Student: Which surface of the target does this nanobody cover? The target is a Clostridium GNAT family N-acetyltransferase.

Target: MLLVNYFKSFFDNNYFCGYVGVLDNKIVAISVGMKKPWINGIEYYIDEFCVDYDMQGKGIGSSFIKGIEEDISKQGMNGMILNTEKDFPSYNFYIKNGFKGIDNLVVLGK

Starting nanobody: QVQLVETGGGLVQPGGSLRLSCTASGFSFSTEVVTWYRQAPGKQRELVAVIFVRRNRTNYTDSVRGRFTISRDNTKNMVYLQMNSLKPEDTAVYYCNVIRRSSWGQGTQVTVSS

Predicted structure:
């Protein structure tokens, strides 16, 4: 059974936190992100997301997302957001797991 | 094929230092989350340190925080574990691993003894 555990980073950065998915005493999934305030509350912004190749066809990624959703709700967060490219293979994974595009926003850098 | 090789273990006195190296063949560390685990005799394998892809973020288990440093050299396709202020309870076989792959190397033995 996949165990989903929350972690906070020490010494690396006080803003980062995340989740690890553990199966058979090995990390098989990881999400690194941060709590981000937004107009309607606090959301979990996913900066990095990684799943074991041997586990990708076994629903581990979807179970991991579900575990994260349950924990962010318990912590009082009310959203999950990320940036990805539409031509990346992971895009379809996110859409299948309930993520939706935010079409009226753009990312601007300097 | 894909292989992970750990080196740099040995016998050291308490308070000493060792630097472990992890090399990979068949893939690049530059885009992988890399972990170090250790396993003492009769115990389960436990996570020691992790280095992430973005911004070289790291994290450590509490018992080694402040003493061990994981780092990455992408030009050599290597990951390191610098172990300082070693204690007898650090005695174990140390393994590197990547999250996206399930295979394990043979590990490298670290023995901290008077």
């Amino acid at each position: 059974m996949l165990l989903v555990n929350y972690f906070k980073s020490f010494f690396d950065n006080n803003y980062f936190c995340g989740y690890v998915g553990v199966l058979d005493n090995k990390i098989v999934a990881i999400s690194v992100g941060m709590k981000k305030p937004w107009i309607n509350g606090i959301e979990y912004y996913i900066d990095e997301f990684c799943v074991d190749y041997d586990m990708q066809g076994k629903g581990i990624g979807s179970s991991f997302i579900k575990g994260i959703e349950e924990d962010i709700s318990k912590q009082g967060m009310n959203g999950m957001i990320l940036n990805t490219e539409k031509d990346f293979p992971s895009y379809n994974f996110y859409i299948k797991n309930g993520f939706k595009g935010i079409d009226n926003l753009v990312v601007l850098g300097k | 094929q894909v292989q992970l090789v750990e080196t740099g273990g040995g016998l050291v006195q308490p308070g000493g230092s060792l630097r472990l190296s992890c090399t990979a063949s068949g893939f690049s560390f530059s885009t992988e989350v890399v972990t170090w685990y250790r396993q003492a005799p009769g115990k389960q394998r436990e996570l020691v340190a992790v280095i992430f892809v973005r911004r070289n973020r790291t994290n450590y288990t509490d018992s080694v925080r402040g003493r061990f440093t994981i780092s990455r050299d992408n030009t050599k396709n290597m990951v390191y574990l610098q172990m300082n202020s070693l204690k007898p309870e650090d005695t174990a076989v140390y393994y590197c691993n990547v999250i996206r792959r399930s295979s394990w190397g043979q590990g490298t033995q670290v023995t901290v003894s008077s």

Tutor: It covers several strands, neighbouring loops and part of a helix, a surface mixing hydrophobic and charged side chains. All structures and binding effects here are computed, not measured. Numbering runs sequentially along each chain, not by an antibody scheme. Each round mutates the template, meaning the best binder so far.

Student: Does Arg54Asn with Thr58His make the binder less effective?

Tutor: No, it is predicted to be about equally effective, so the template stays. Position 54 loses its salt bridge to target Asp47 but keeps its backbone hydrogen bond to target Glu48. His58, like threonine, only grazes the target.

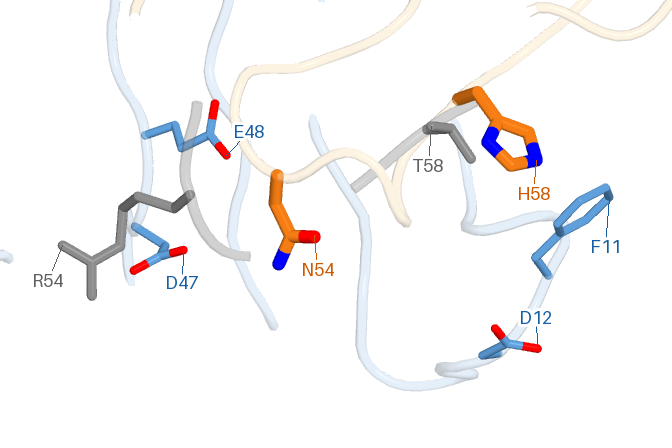
Arg54Asn and Thr58His, with old side chains gray, new ones orange, and target Phe11, Asp12, Asp47 and Glu48 blue. Here and below, any dashes link polar atoms that lie close in one sampled model; a bond that most other predictions lack is treated as absent in the text.

Student: Is binding enhanced by Ile99Arg with Arg101Phe?

Tutor: No, predicted binding is greatly diminished, and no reliable pose emerges. In CDR3, Ile99 lies against target Ile27, Val28, Ile30 and Cys50. That hydrophobic patch probably suits a charge poorly, though Arg101Phe may contribute.

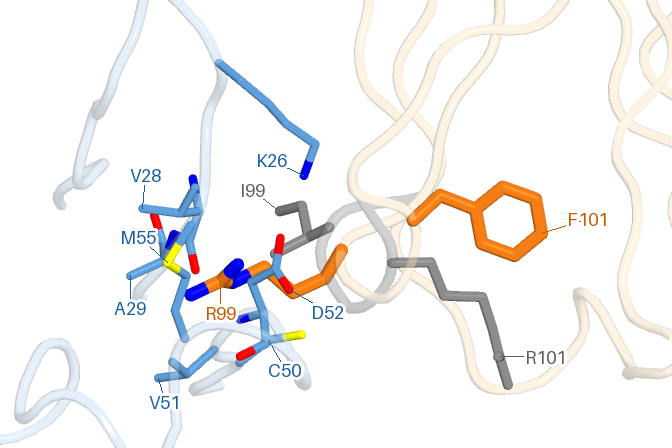
Ile99Arg and Arg101Phe laid onto the template's pose, with target Lys26, Val28 and Cys50.

Student: I'm thinking about Val33Ser. Worth it?

Tutor: Probably not; binding is predicted to fall sharply, with no dependable pose. Val33, in CDR1, only brushes target Ile30 and Glu48, so its contacts don't explain a loss this large.

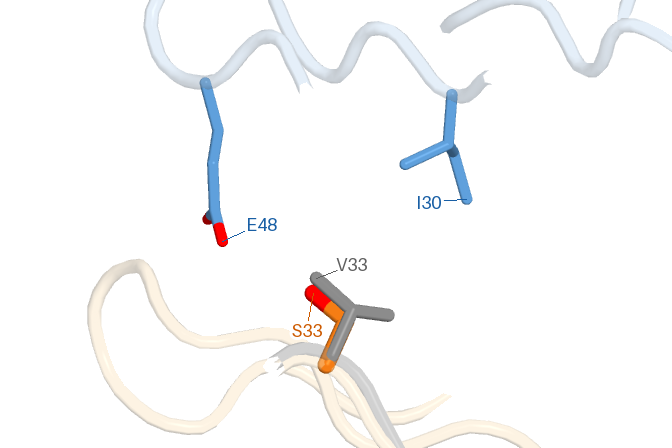
Val33Ser laid onto the template's pose, with target Ile30 and Glu48.

Student: Do Val53Asn and Arg100Trp weaken binding?

Tutor: No, predicted binding is about the same, and neither is kept. Both new residues merely skim the surface, giving up hydrogen bonds to target Glu48 and Tyr53. New packing elsewhere, including binder Val50 against target Ile27, may compensate.

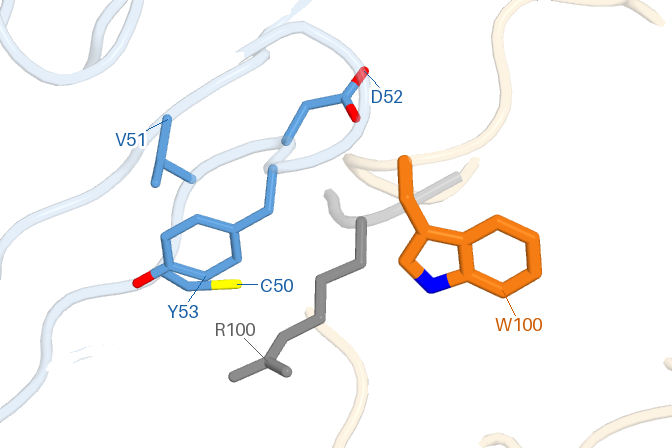
Arg100Trp with target Cys50, Asp52 and Tyr53.

Student: Does Arg57Met enhance binding?

Tutor: Yes, in the prediction, and this becomes the template. The CDR2 residue loses salt bridges to target Asp47 and Glu48 but still rests against target Phe16 and Val32. Uncharged methionine plausibly suits those hydrophobic neighbours better.

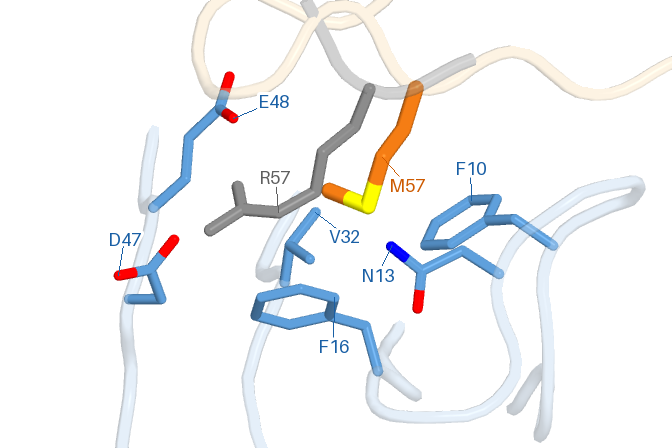
Arg57Met with target Phe16, Val32, Asp47 and Glu48.

Student: Are Val53Asn, Met57Tyr and Asn97Tyr worth making together?

Tutor: Probably not; a steep drop is predicted, and the binder can't be placed with confidence. Bulky tyrosines might crowd the places where Met57 meets target Phe16 and Val32 and where Asn97 meets target Lys26, but no mutation is isolated.

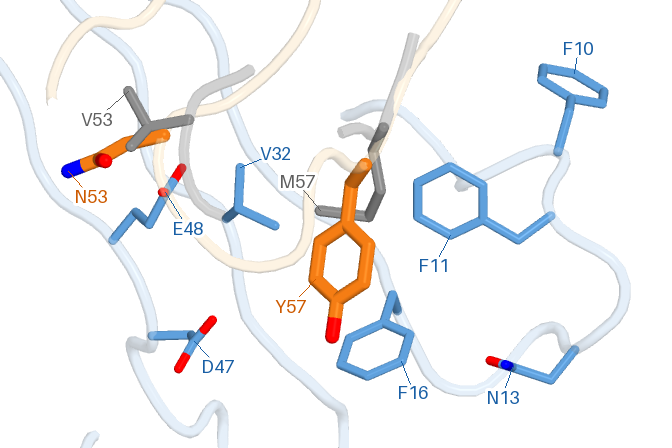
Met57Tyr and Val53Asn with target Phe16, Val32 and Glu48.

Student: Does Val53Ile with Ile99Ala render the binder less effective?

Tutor: Yes, far less by prediction, with no trustworthy pose. Ile99 touches target Ile27 through Ile30 and Cys50 through Asp52. Alanine may be too short to replace that packing, although Val53Ile could also matter.

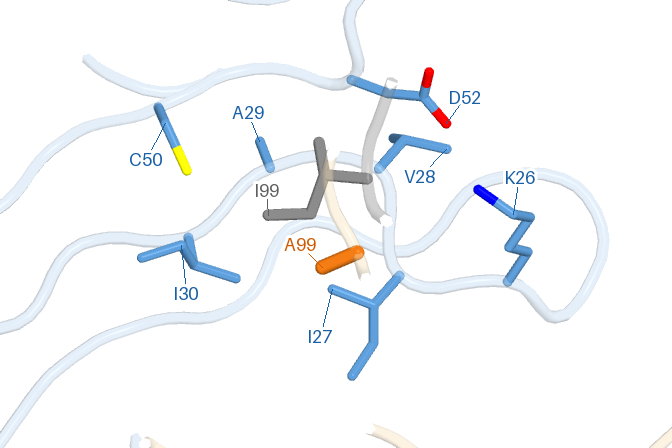
Ile99Ala with target Ile27, Val28, Ile30 and Cys50.

Student: Is binding improved by Arg54Lys with Thr58Arg?

Tutor: Yes, predicted binding improves, and both enter the template. Lys54 trades a salt bridge with target Asp47 for a hydrogen bond to its backbone. Where threonine hardly touched, Arg58 makes a backbone-to-backbone hydrogen bond with target Phe11 and a salt bridge with target Asp12. That hold on the loop may help, but the pair shares the credit.

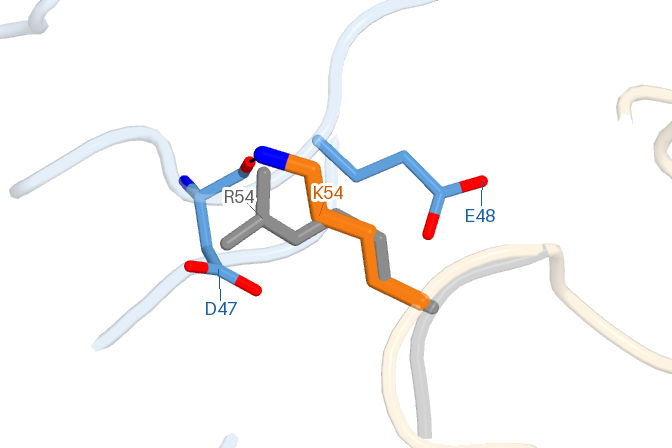
Arg54Lys with target Asp47 and Glu48.

Student: What about Asn59Phe, Asn97Thr and Arg100Ile? Worthwhile?

Tutor: Probably not; binding is expected to fall a long way. Phe59 exchanges a hydrogen bond to target Ser9's backbone for broader packing, position 97 loses target Lys26, and Ile100 makes little contact. The pose shifts, perhaps to accommodate the new ring.

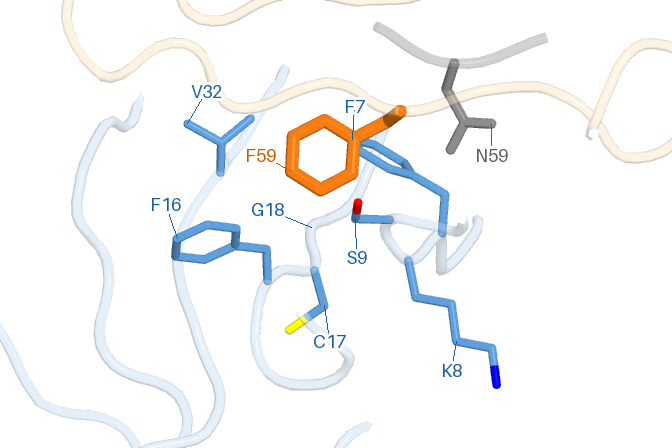
Asn59Phe with target Phe7, Ser9, Phe16 and Val32.

Student: Do Phe52Val, Val53Phe and Ile99Ser make binding less effective?

Tutor: Yes, predicted binding is much weaker. Position 52 keeps only target Val32, position 53 loses its backbone hydrogen bond to target Glu48, and Ser99 scarcely reaches the hydrophobic patch. Any of these losses could contribute.

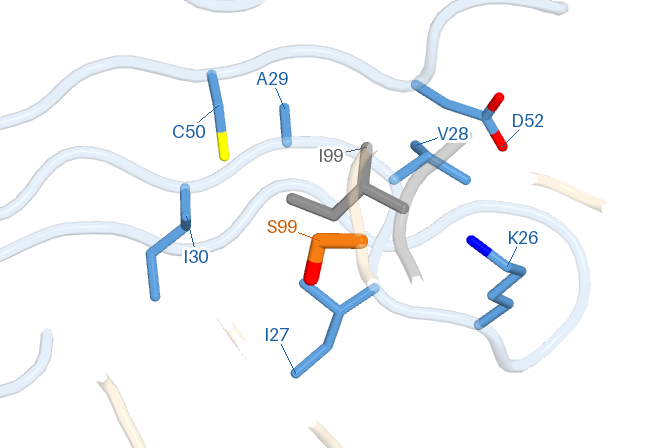
Ile99Ser with target Ile27, Val28, Ile30 and Cys50.

Student: Is binding enhanced by Phe52Ser with Val98Ile?

Tutor: No, it is essentially unaltered in the prediction, so the template stands. Ser52 gives up packing against target Phe7, Phe10, Ile30 and Val32 but gains a hydrogen bond to target Glu48, possibly offsetting the loss. Position 98 keeps its backbone bond to target Lys26.

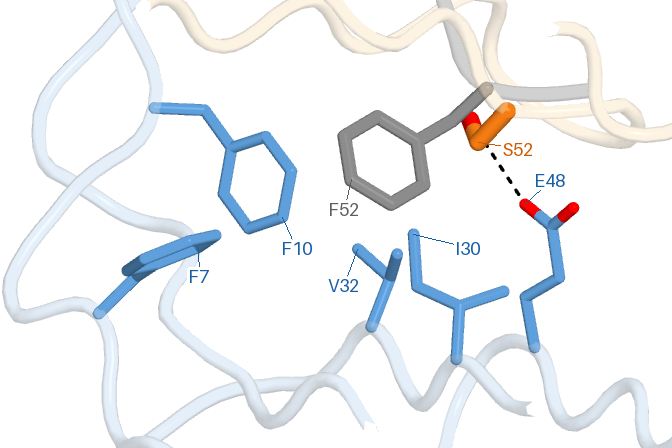
Phe52Ser with target Phe7, Phe10, Ile30, Val32 and Glu48.

Student: I'm considering Thr35Val, Phe52Met and Ile99Val. Worth it?

Tutor: Probably, yes. A gain is predicted, and all three join the template. Val35 replaces a hydroxyl with a methyl and settles against target Ile27, which threonine only grazed. Flexible Met52 contacts target Phe10, Ile30, Val32 and Glu48, while Val99 reaches less widely but still covers the hydrophobic patch. Together they may give a better nonpolar fit.

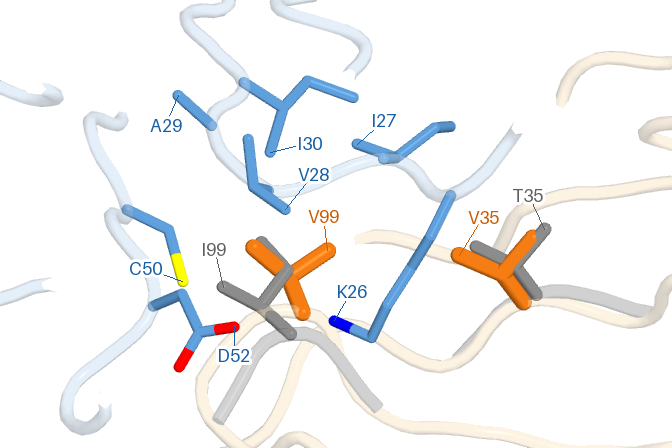
Ile99Val and Thr35Val with target Ile27, Val28, Ile30 and Cys50.

Student: Does Met52Lys with Arg100Glu weaken the binder?

Tutor: Yes, predicted binding drops severely, leaving no credible pose. Lysine brings charge to Met52's largely hydrophobic surroundings. Glutamate replaces an arginine that hydrogen-bonds to target Tyr53, and might be repelled by target Asp52 and Asp54. Either could be responsible.

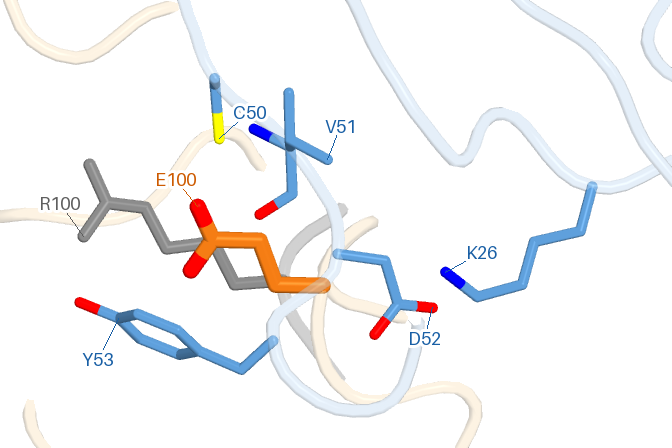
Arg100Glu laid onto the template's pose, with target Cys50, Asp52 and Tyr53.

Student: Is binding strengthened by Arg55Gly?

Tutor: No, predicted binding is diminished. Arg55 leans on target Phe16 and forms a salt bridge with target Asp47. Glycine does neither and may also loosen CDR2.

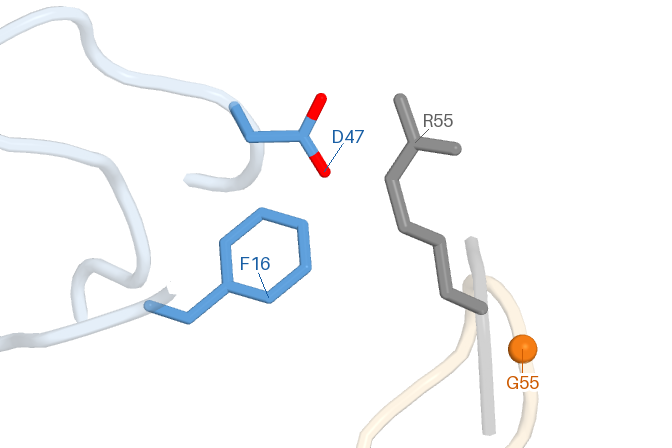
Arg55Gly with target Phe16 and Asp47.

Student: Would Asn56Tyr with Ser102Asp be worth trying?

Tutor: Probably not; binding is predicted to fall. Position 56 loses a faint contact with target Asp12. Asp102 loses serine's hydrogen bonds to target Asp54, perhaps through charge repulsion, and binder Arg55 loses its contacts too.

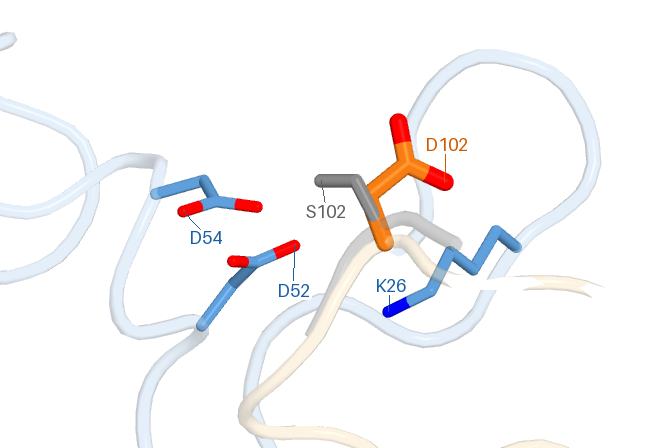
Ser102Asp with target Lys26, Asp52 and Asp54.

Student: Do Val53Ala, Arg101Asn and Ser102Thr leave the binder less effective?

Tutor: No, about equally effective as modelled, and the template is unchanged. Positions 53 and 101 still bond through their backbones to target Glu48 and Lys26, respectively, which may explain the tolerance. Thr102 loses the hydrogen bonds to target Asp54, so those appear dispensable.

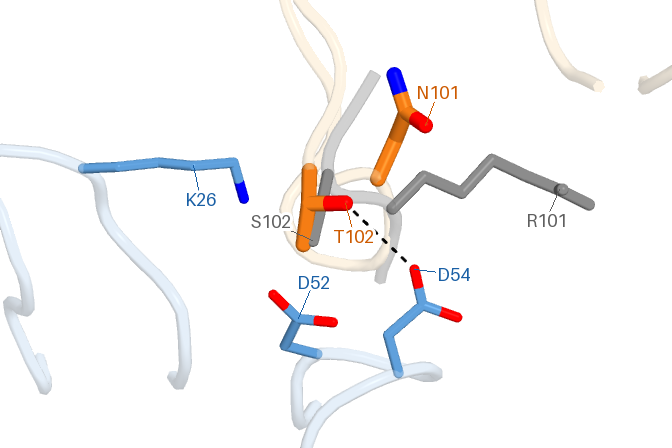
Ser102Thr and Arg101Asn with target Lys26, Asp52 and Asp54.

Student: Which design is best overall?

Tutor: The one carrying Thr35Val, Phe52Met, Arg54Lys, Arg57Met, Thr58Arg and Ile99Val. It is predicted to bind far better than the starting nanobody, with moderate confidence in its interface.

Final nanobody: QVQLVETGGGLVQPGGSLRLSCTASGFSFSTEVVVWYRQAPGKQRELVAVIMVKRNMRNYTDSVRGRFTISRDNTKNMVYLQMNSLKPEDTAVYYCNVVRRSSWGQGTQVTVSS

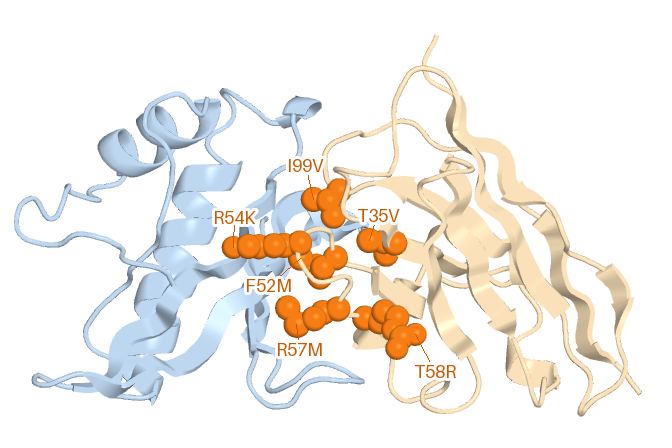
The whole final complex, target pale blue and binder pale orange, with side chains that differ from the start as orange spheres.

Student: So what does this target want from a binder?

Tutor: The predictions favor a hydrophobic centre of moderately sized side chains: binder Val35 against target Ile27, valine or isoleucine at 99 on the patch around target Ile30 and Cys50, and methionines at 52 and 57 near target Phe10 and Val32. Position 52 seems less strict, since one variant tolerates serine there.

Around that centre, they favor positive charges facing acids, with binder Lys54 and Arg55 at target Asp47 and binder Arg58 at target Asp12, though not every salt bridge helps, as Arg57Met suggests. Backbone hydrogen bonds to target Lys26 and Glu48, and framework contacts from binder Tyr37, Leu47 and Trp104, add support.

They disfavor serine in place of binder Val33 and glycine in place of binder Arg55. Less certainly, because the mutations come in combinations, they argue against tiny or charged residues at 99, lysine at 52, aromatic rings at 57 or 59, and acids at 100 or 102 beside the target's own aspartates.